Mutating a nanobody against a Nocardiaceae DUF3558 protein

The target, a DUF3558 domain-containing protein or one domain of it: MRKACLTAISVALLVGCSTDITGDAIADSPTDQTFDPCTIPDSTITAAGLDPASKDSMADKGYTTPGWTICGWEGPAGDPWYSFTVYFSETHTLEDVRGNPQNSDFSDVSIAGRTAVVYKVDIVDESDTCDVAFDTASGVATFTVLTLEAGIARSDVCDIAENHVRDVAMAFPAN

The starting nanobody: QVQLQESGGGLVQAGGSLRLSCAASGNALDIWYLGWYRQAPGKEREFVAAISLSGRARYADSVKGRFTISRDNAKNTVYLQMNSLKPEDTAVYYCASLSRSYWGQGTQVTVSS

Here is the predicted structure of the unmutated complex.
Amino acid sequence: MRKACLTAISVALLVGCSTDITGDAIADSPTDQTFDPCTIPDSTITAAGLDPASKDSMADKGYTTPGWTICGWEGPAGDPWYSFTVYFSETHTLEDVRGNPQNSDFSDVSIAGRTAVVYKVDIVDESDTCDVAFDTASGVATFTVLTLEAGIARSDVCDIAENHVRDVAMAFPAN
Amino acid sequence: QVQLQESGGGLVQAGGSLRLSCAASGNALDIWYLGWYRQAPGKEREFVAAISLSGRARYADSVKGRFTISRDNAKNTVYLQMNSLKPEDTAVYYCASLSRSYWGQGTQVTVSS
């Protein structure tokens, strides 16, 4: 997370920011091509029927997940009953998603011109869920719709997942 | 992997209160949505409450107004404050990750009449 660039005369070592407790080396900025799902515009989120005020950023809460950047919203706006969570990884692949033993029931689909898979993740029985994933040139995106209360799915969660993926797909790196 | 450890259960008189704790550790995907479920003898496990990383809470109808779920992200701990307890709240209470099939070992709550 931090940076630093420096003259060779840094104080005994290298700089990033001496009083900031963030990470360092400084020297050159890493080239980071990763996509952050939390940059999906609020207007896109609103147009999808999700609540932009419900945006929940893992990084903003001080958590990092190695290899994944994560953001989530709740829907529908006004009377939410599910979450929609977006995950992006520059280092994982769709093959990793297909090979994960927690994932099953894969169906290949086309969403907004992208080849995608719809699948289930082994979760606690009291909730209903559906996942979608697609590759991009910069990494893999995965998406989860999860009911917020057990036993209450007000419509098909896979239809919701596919529709939301269609609504946000333009924000993602190209195939 | 995610690890979930419940504590705070016990015996309490009807109308009393208990506070359950769940210490959670693991990667962020596993702790994004945490919740409480309960199972009484001879019954199916049922949802009690869930809370997102940002603190948005949901409750089963049977506990709304009496139970409050909260979380302290600095301590990676989720709490269930249970007030106005009734004998029908007697159950083993489990902390769970809603997005992964992980359960704690459970903590017994017994409410005597």

The site spanned target strands bearing Ile70, Glu74, Thr85 and Leu146, loops bearing Asp56, Tyr63, Val121 and Leu148, and helical residues including Met58. Numbering is sequential along each chain, not an antibody scheme. All structures and outcomes here were computed, and none was checked by experiment. Each step mutated the baseline, the best design up to then.

Step 1, L29V in CDR1, made no appreciable difference to the score. The model could not place the nanobody reliably with either side chain, so there were no contacts to interpret.

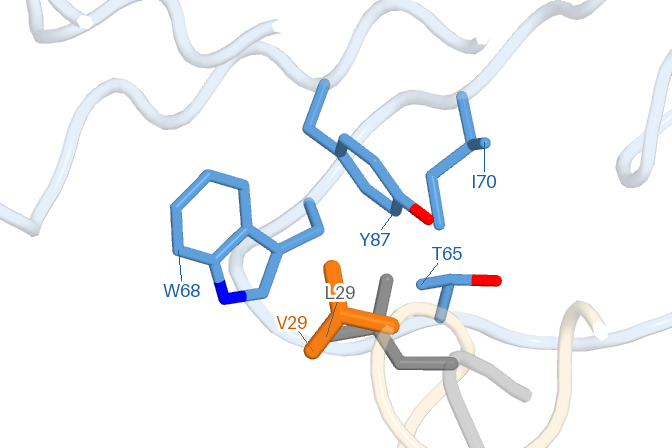
L29V near target Thr65, Trp68, Ile70 and Tyr87, with the old side chain gray, the new one orange and target residues blue. Each close-up shows one of several predicted models, with close polar atoms joined by dashes; the text goes by what most predictions agree on, which may be fewer bonds.

Step 2, W32M in CDR1, was computed to be favorable and became the baseline. A credible binding pose emerged, with the new methionine against target Thr85. A slim, flexible side chain may have fitted where the rigid indole could not.

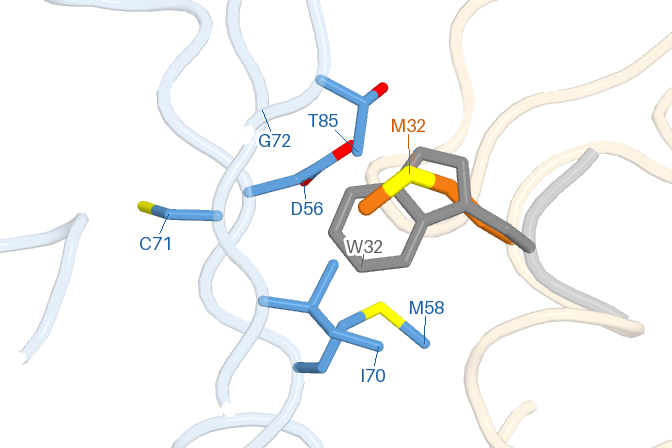
W32M with target Asp56, Met58, Ile70 and Thr85.

Step 3, Y33A in CDR1, was predicted to weaken binding greatly. The tyrosine had rested on target Leu146 and Leu148, and with alanine the pose became uncertain. A methyl group was probably too small to cover those leucines.

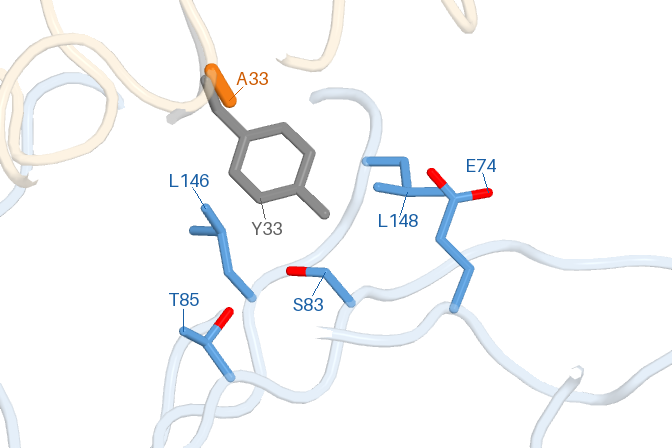
Y33A overlaid on the earlier pose, with target Glu74, Leu146 and Leu148.

Step 4 combined A28P, I31R and S101G and was inferior by the score, leaving no dependable pose. Binder Ala28 had touched target Met58 and hydrogen-bonded through its backbone to Thr65, binder Ile31 had lain against target Tyr63, and binder Ser101 had bonded to the target's Ile123 backbone. Proline lacks an amide hydrogen and arginine brings charge, but no single mutation could be blamed.

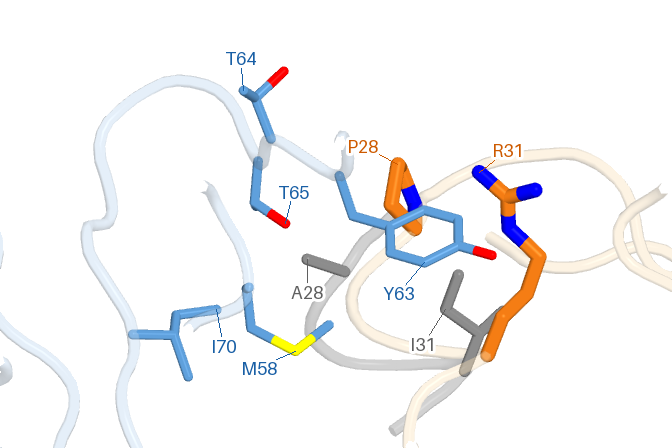
A28P and I31R overlaid on the earlier pose, with target Met58, Tyr63 and Thr65.

Step 5, A28T, was predicted to strengthen binding greatly and was kept. Where alanine had touched target Met58, threonine met Tyr63 and hydrogen-bonded to Thr65 and the Thr64 backbone. Its methyl and hydroxyl plausibly suited this partly aromatic, partly polar loop. Binder Ile31, Tyr33 and Leu53 also gained contacts with target Met58, Glu74 and Asp56, respectively, so the benefit may have been distributed.

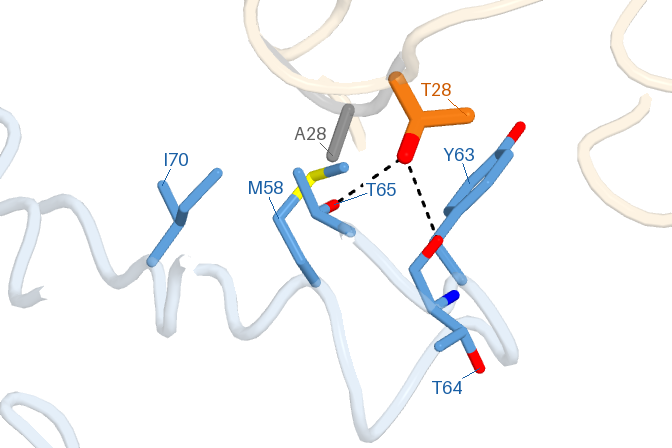
A28T with target Met58, Tyr63, Thr64 and Thr65.

Step 6, R100N in CDR3, was computed to be strongly unfavorable. Arginine had lain along target Val121 and formed a salt bridge with Asp131, whereas the short, neutral asparagine only grazed Ile123 and Val124. In CDR1, Thr28 also lost its hydrogen bonds.

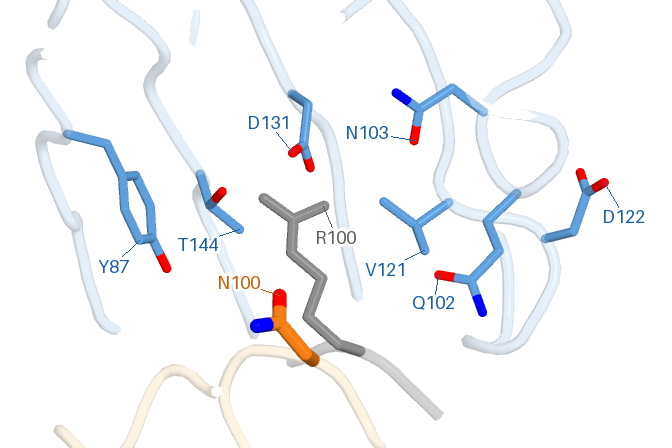
R100N with target Gln102, Val121 and Asp131.

Step 7, R58H in CDR2, was superior by the score and was carried forward. Histidine replaced a salt bridge to target Glu74 with a hydrogen bond, kept contact with Leu148, and touched Pro80 instead of Glu149. Binder Phe47 reached target Leu148, and binder Ser52 and Leu53 bonded to target Asp56. The compact ring may have let its neighbors settle closer.

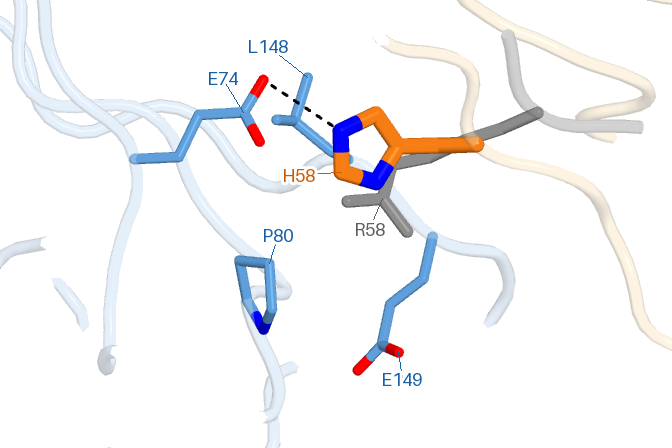
R58H with target Glu74, Pro80, Leu148 and Glu149.

Step 8, R100Q, sharply weakened predicted binding. Although longer than asparagine, glutamine also failed to retain the packing on target Val121 and merely brushed Ile123. The recently gained contacts of binder Phe47 and Ser52 disappeared too.

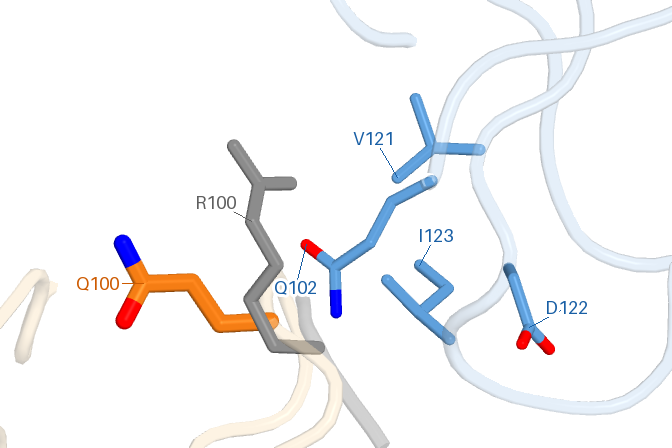
R100Q with target Gln102, Val121 and Ile123.

Step 9 joined T28M, R56T and Y102N, scored about level with the baseline, and was not kept. Methionine preserved the packing on target Tyr63, by then the threonine's only steady contact. Binder position 56 lost its salt bridge to target Glu74, and position 102 lost a faint touch on target Gln102. New hydrogen bonds from binder Gln1 and Asn73 may have compensated.

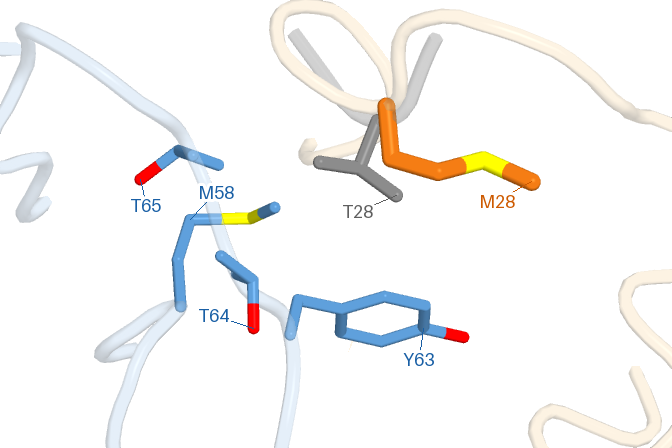
T28M with target Met58, Tyr63, Thr64 and Thr65.

Step 10, I31F, was computed to be neutral, so the baseline stood. Phenylalanine stayed against target Tyr63 but gave up Met58, while binder Leu29 picked up target Ile70. One nonpolar contact seemed to have been traded for another.

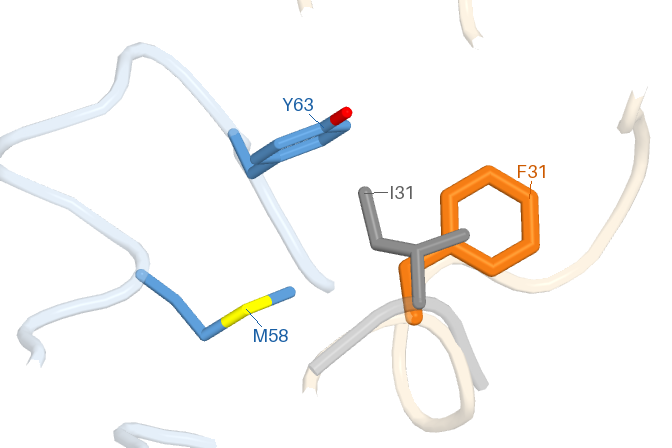
I31F with target Met58 and Tyr63.

Step 11, L98W in CDR3, left predicted binding essentially unchanged and was set aside. The larger ring added target Thr85 to the existing Leu146 contact, but the pose shifted. Binder Tyr37 and Arg100 gained polar partners while Leu29, Ile31 and Met32 lost packing, changes that apparently canceled.

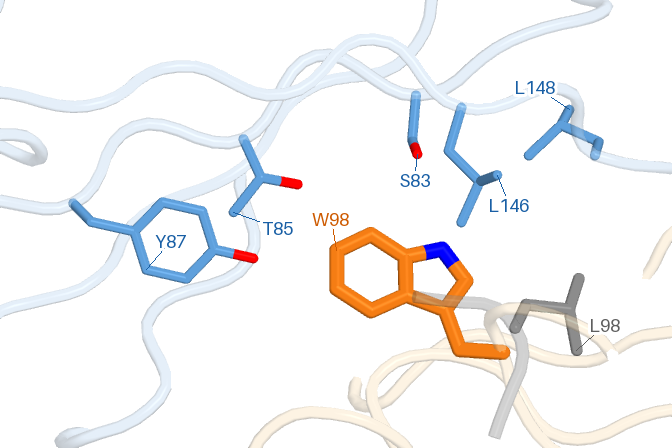
L98W with target Thr85, Tyr87 and Leu146.

Step 12, R100I, was far inferior by the score. The arginine's contact with target Val121 gave way to an unreliable pose. Nonpolar character alone was evidently insufficient, perhaps because the branched isoleucine lacked reach.

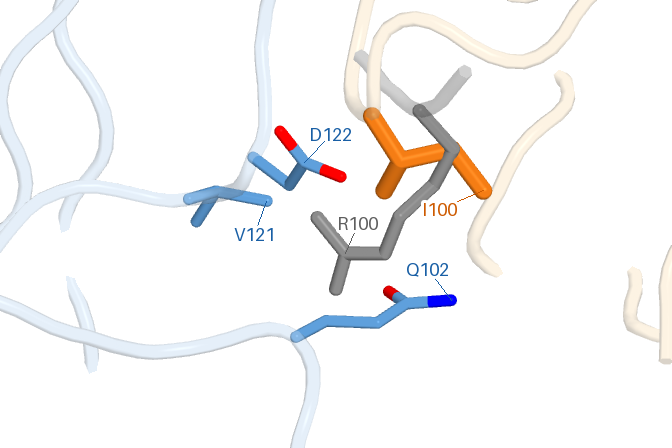
R100I with target Gln102, Val121 and Asp122.

Step 13 introduced S52T, S99L and S101Y, which together were computed to be very unfavorable. Binder position 52 lost its hydrogen bond to target Asp56. Leucine at 99 packed against target Thr144 and Leu146, where serine had made only glancing contact. Tyrosine at 101 exchanged bonds to the backbone of target Asp122 and Ile123 for packing on Ile123 and Val124. Binder Tyr33 also let go of its bond to target Glu74, and the cost could not be assigned to one mutation.

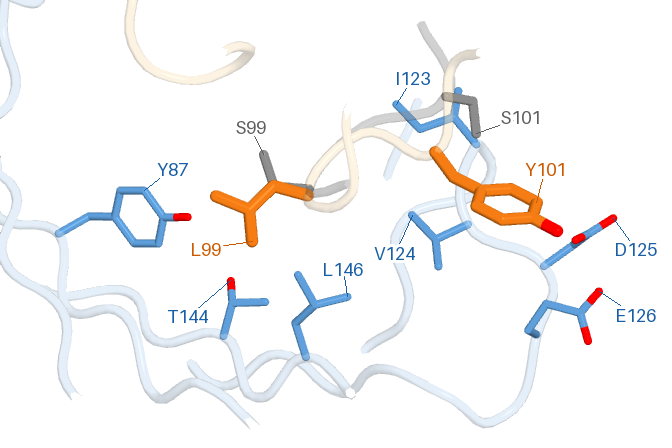
S101Y and S99L with target Ile123, Val124, Thr144 and Leu146.

Step 14, Y33L, was predicted to weaken binding severely, and the model no longer settled on a pose. The tyrosine had hydrogen-bonded to target Glu74 and packed against it, Ser83 and Leu148. Leucine, like alanine, offers neither ring nor hydroxyl, suggesting that one or both mattered.

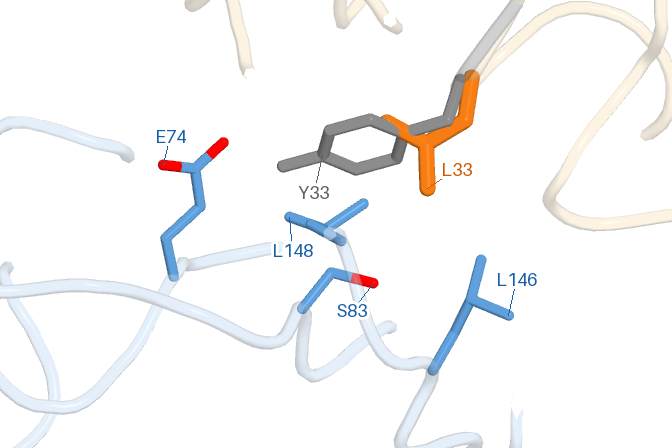
Y33L overlaid on the earlier pose, with target Glu74, Ser83 and Leu148.

Step 15 brought together I31F, S99L and S101G, was computed to be favorable, and became the baseline. Phenylalanine behaved as it had alone. Leucine turned the serine's loose contacts into packing on target Thr85, Thr144 and Leu146, while glycine surrendered the hydrogen bonds to target Asp122 and Ile123. Better coverage of the strands was a plausible cause, but S99L was never tested alone, and both it and S101G had appeared in inferior combinations.

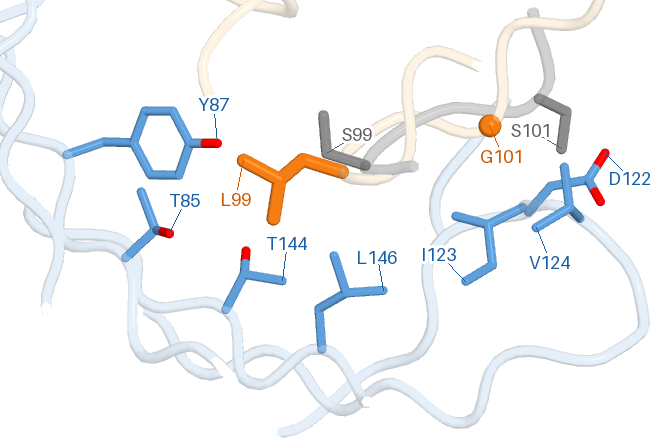
S99L and S101G with target Thr85, Ile123, Thr144 and Leu146.

Step 16, comprising L29Y, L99R and R100Y, scored much like the baseline and was not adopted. Tyrosine at 29 retained target Thr65, Trp68 and Tyr87 but lost Ile70. Arginine at 99 gave up target Thr85 and Leu146, hydrogen-bonded to Thr144 and took over the Asp131 salt bridge, while tyrosine at 100 maintained the Val121 packing. Sharing the old arginine's roles may explain why its replacement was tolerated here.

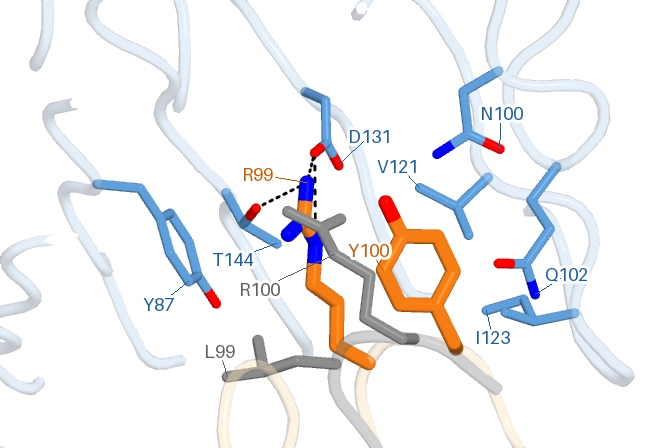
L99R and R100Y with target Tyr87, Val121, Asp131 and Thr144.

Step 17, S54Y in CDR2, was markedly inferior by the score. The serine had hydrogen-bonded to target Asp56 through both side chain and backbone, and with tyrosine no trustworthy pose remained. The bulky ring probably could not fit that close polar arrangement.

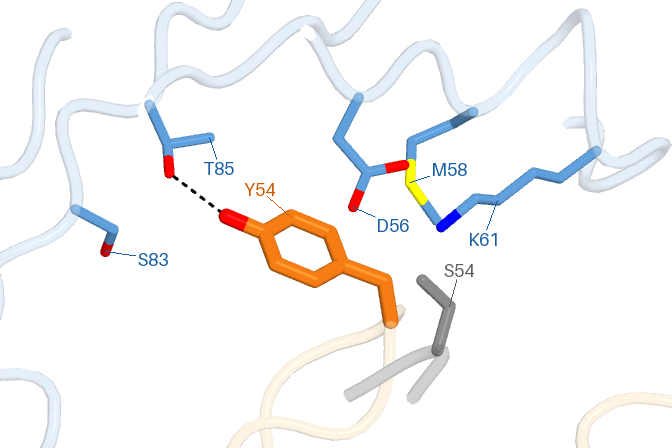
S54Y with target Asp56, Met58 and Lys61.

The best design carried A28T, I31F, W32M, R58H, S99L and S101G. It had a confidently modelled interface and scored far above the start.

Its sequence: QVQLQESGGGLVQAGGSLRLSCAASGNTLDFMYLGWYRQAPGKEREFVAAISLSGRAHYADSVKGRFTISRDNAKNTVYLQMNSLKPEDTAVYYCASLLRGYWGQGTQVTVSS

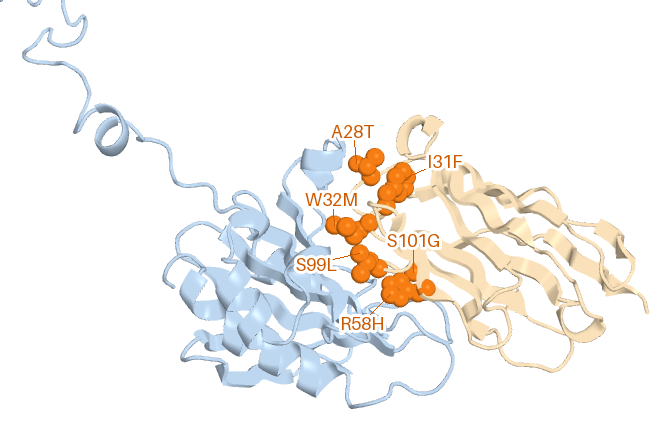
The final complex, with the target pale blue, the binder pale orange and side chains that differ from the start as orange spheres.

For this target, the predictions favor a binder with tyrosine at 33, facing target Glu74 and Leu148, and a long side chain at 100 against target Val121. Arginine served there, while tyrosine was tolerated in a combination that put arginine at 99, beside target Asp131. In CDR1 they favor threonine over alanine at 28, methionine over tryptophan at 32, and nonpolar residues at 29 and 31 against target Trp68 and Tyr63. In CDR2 they favor histidine at 58 and small hydrogen-bonding serines at 54 and, less certainly, 52, beside target Asp56. Leucines at 98 and 99 cover target Leu146, although the support for Leu99 comes only from combined mutations. The predictions argue against alanine or leucine at 33, asparagine, glutamine or isoleucine at 100, and a bulky ring at 54.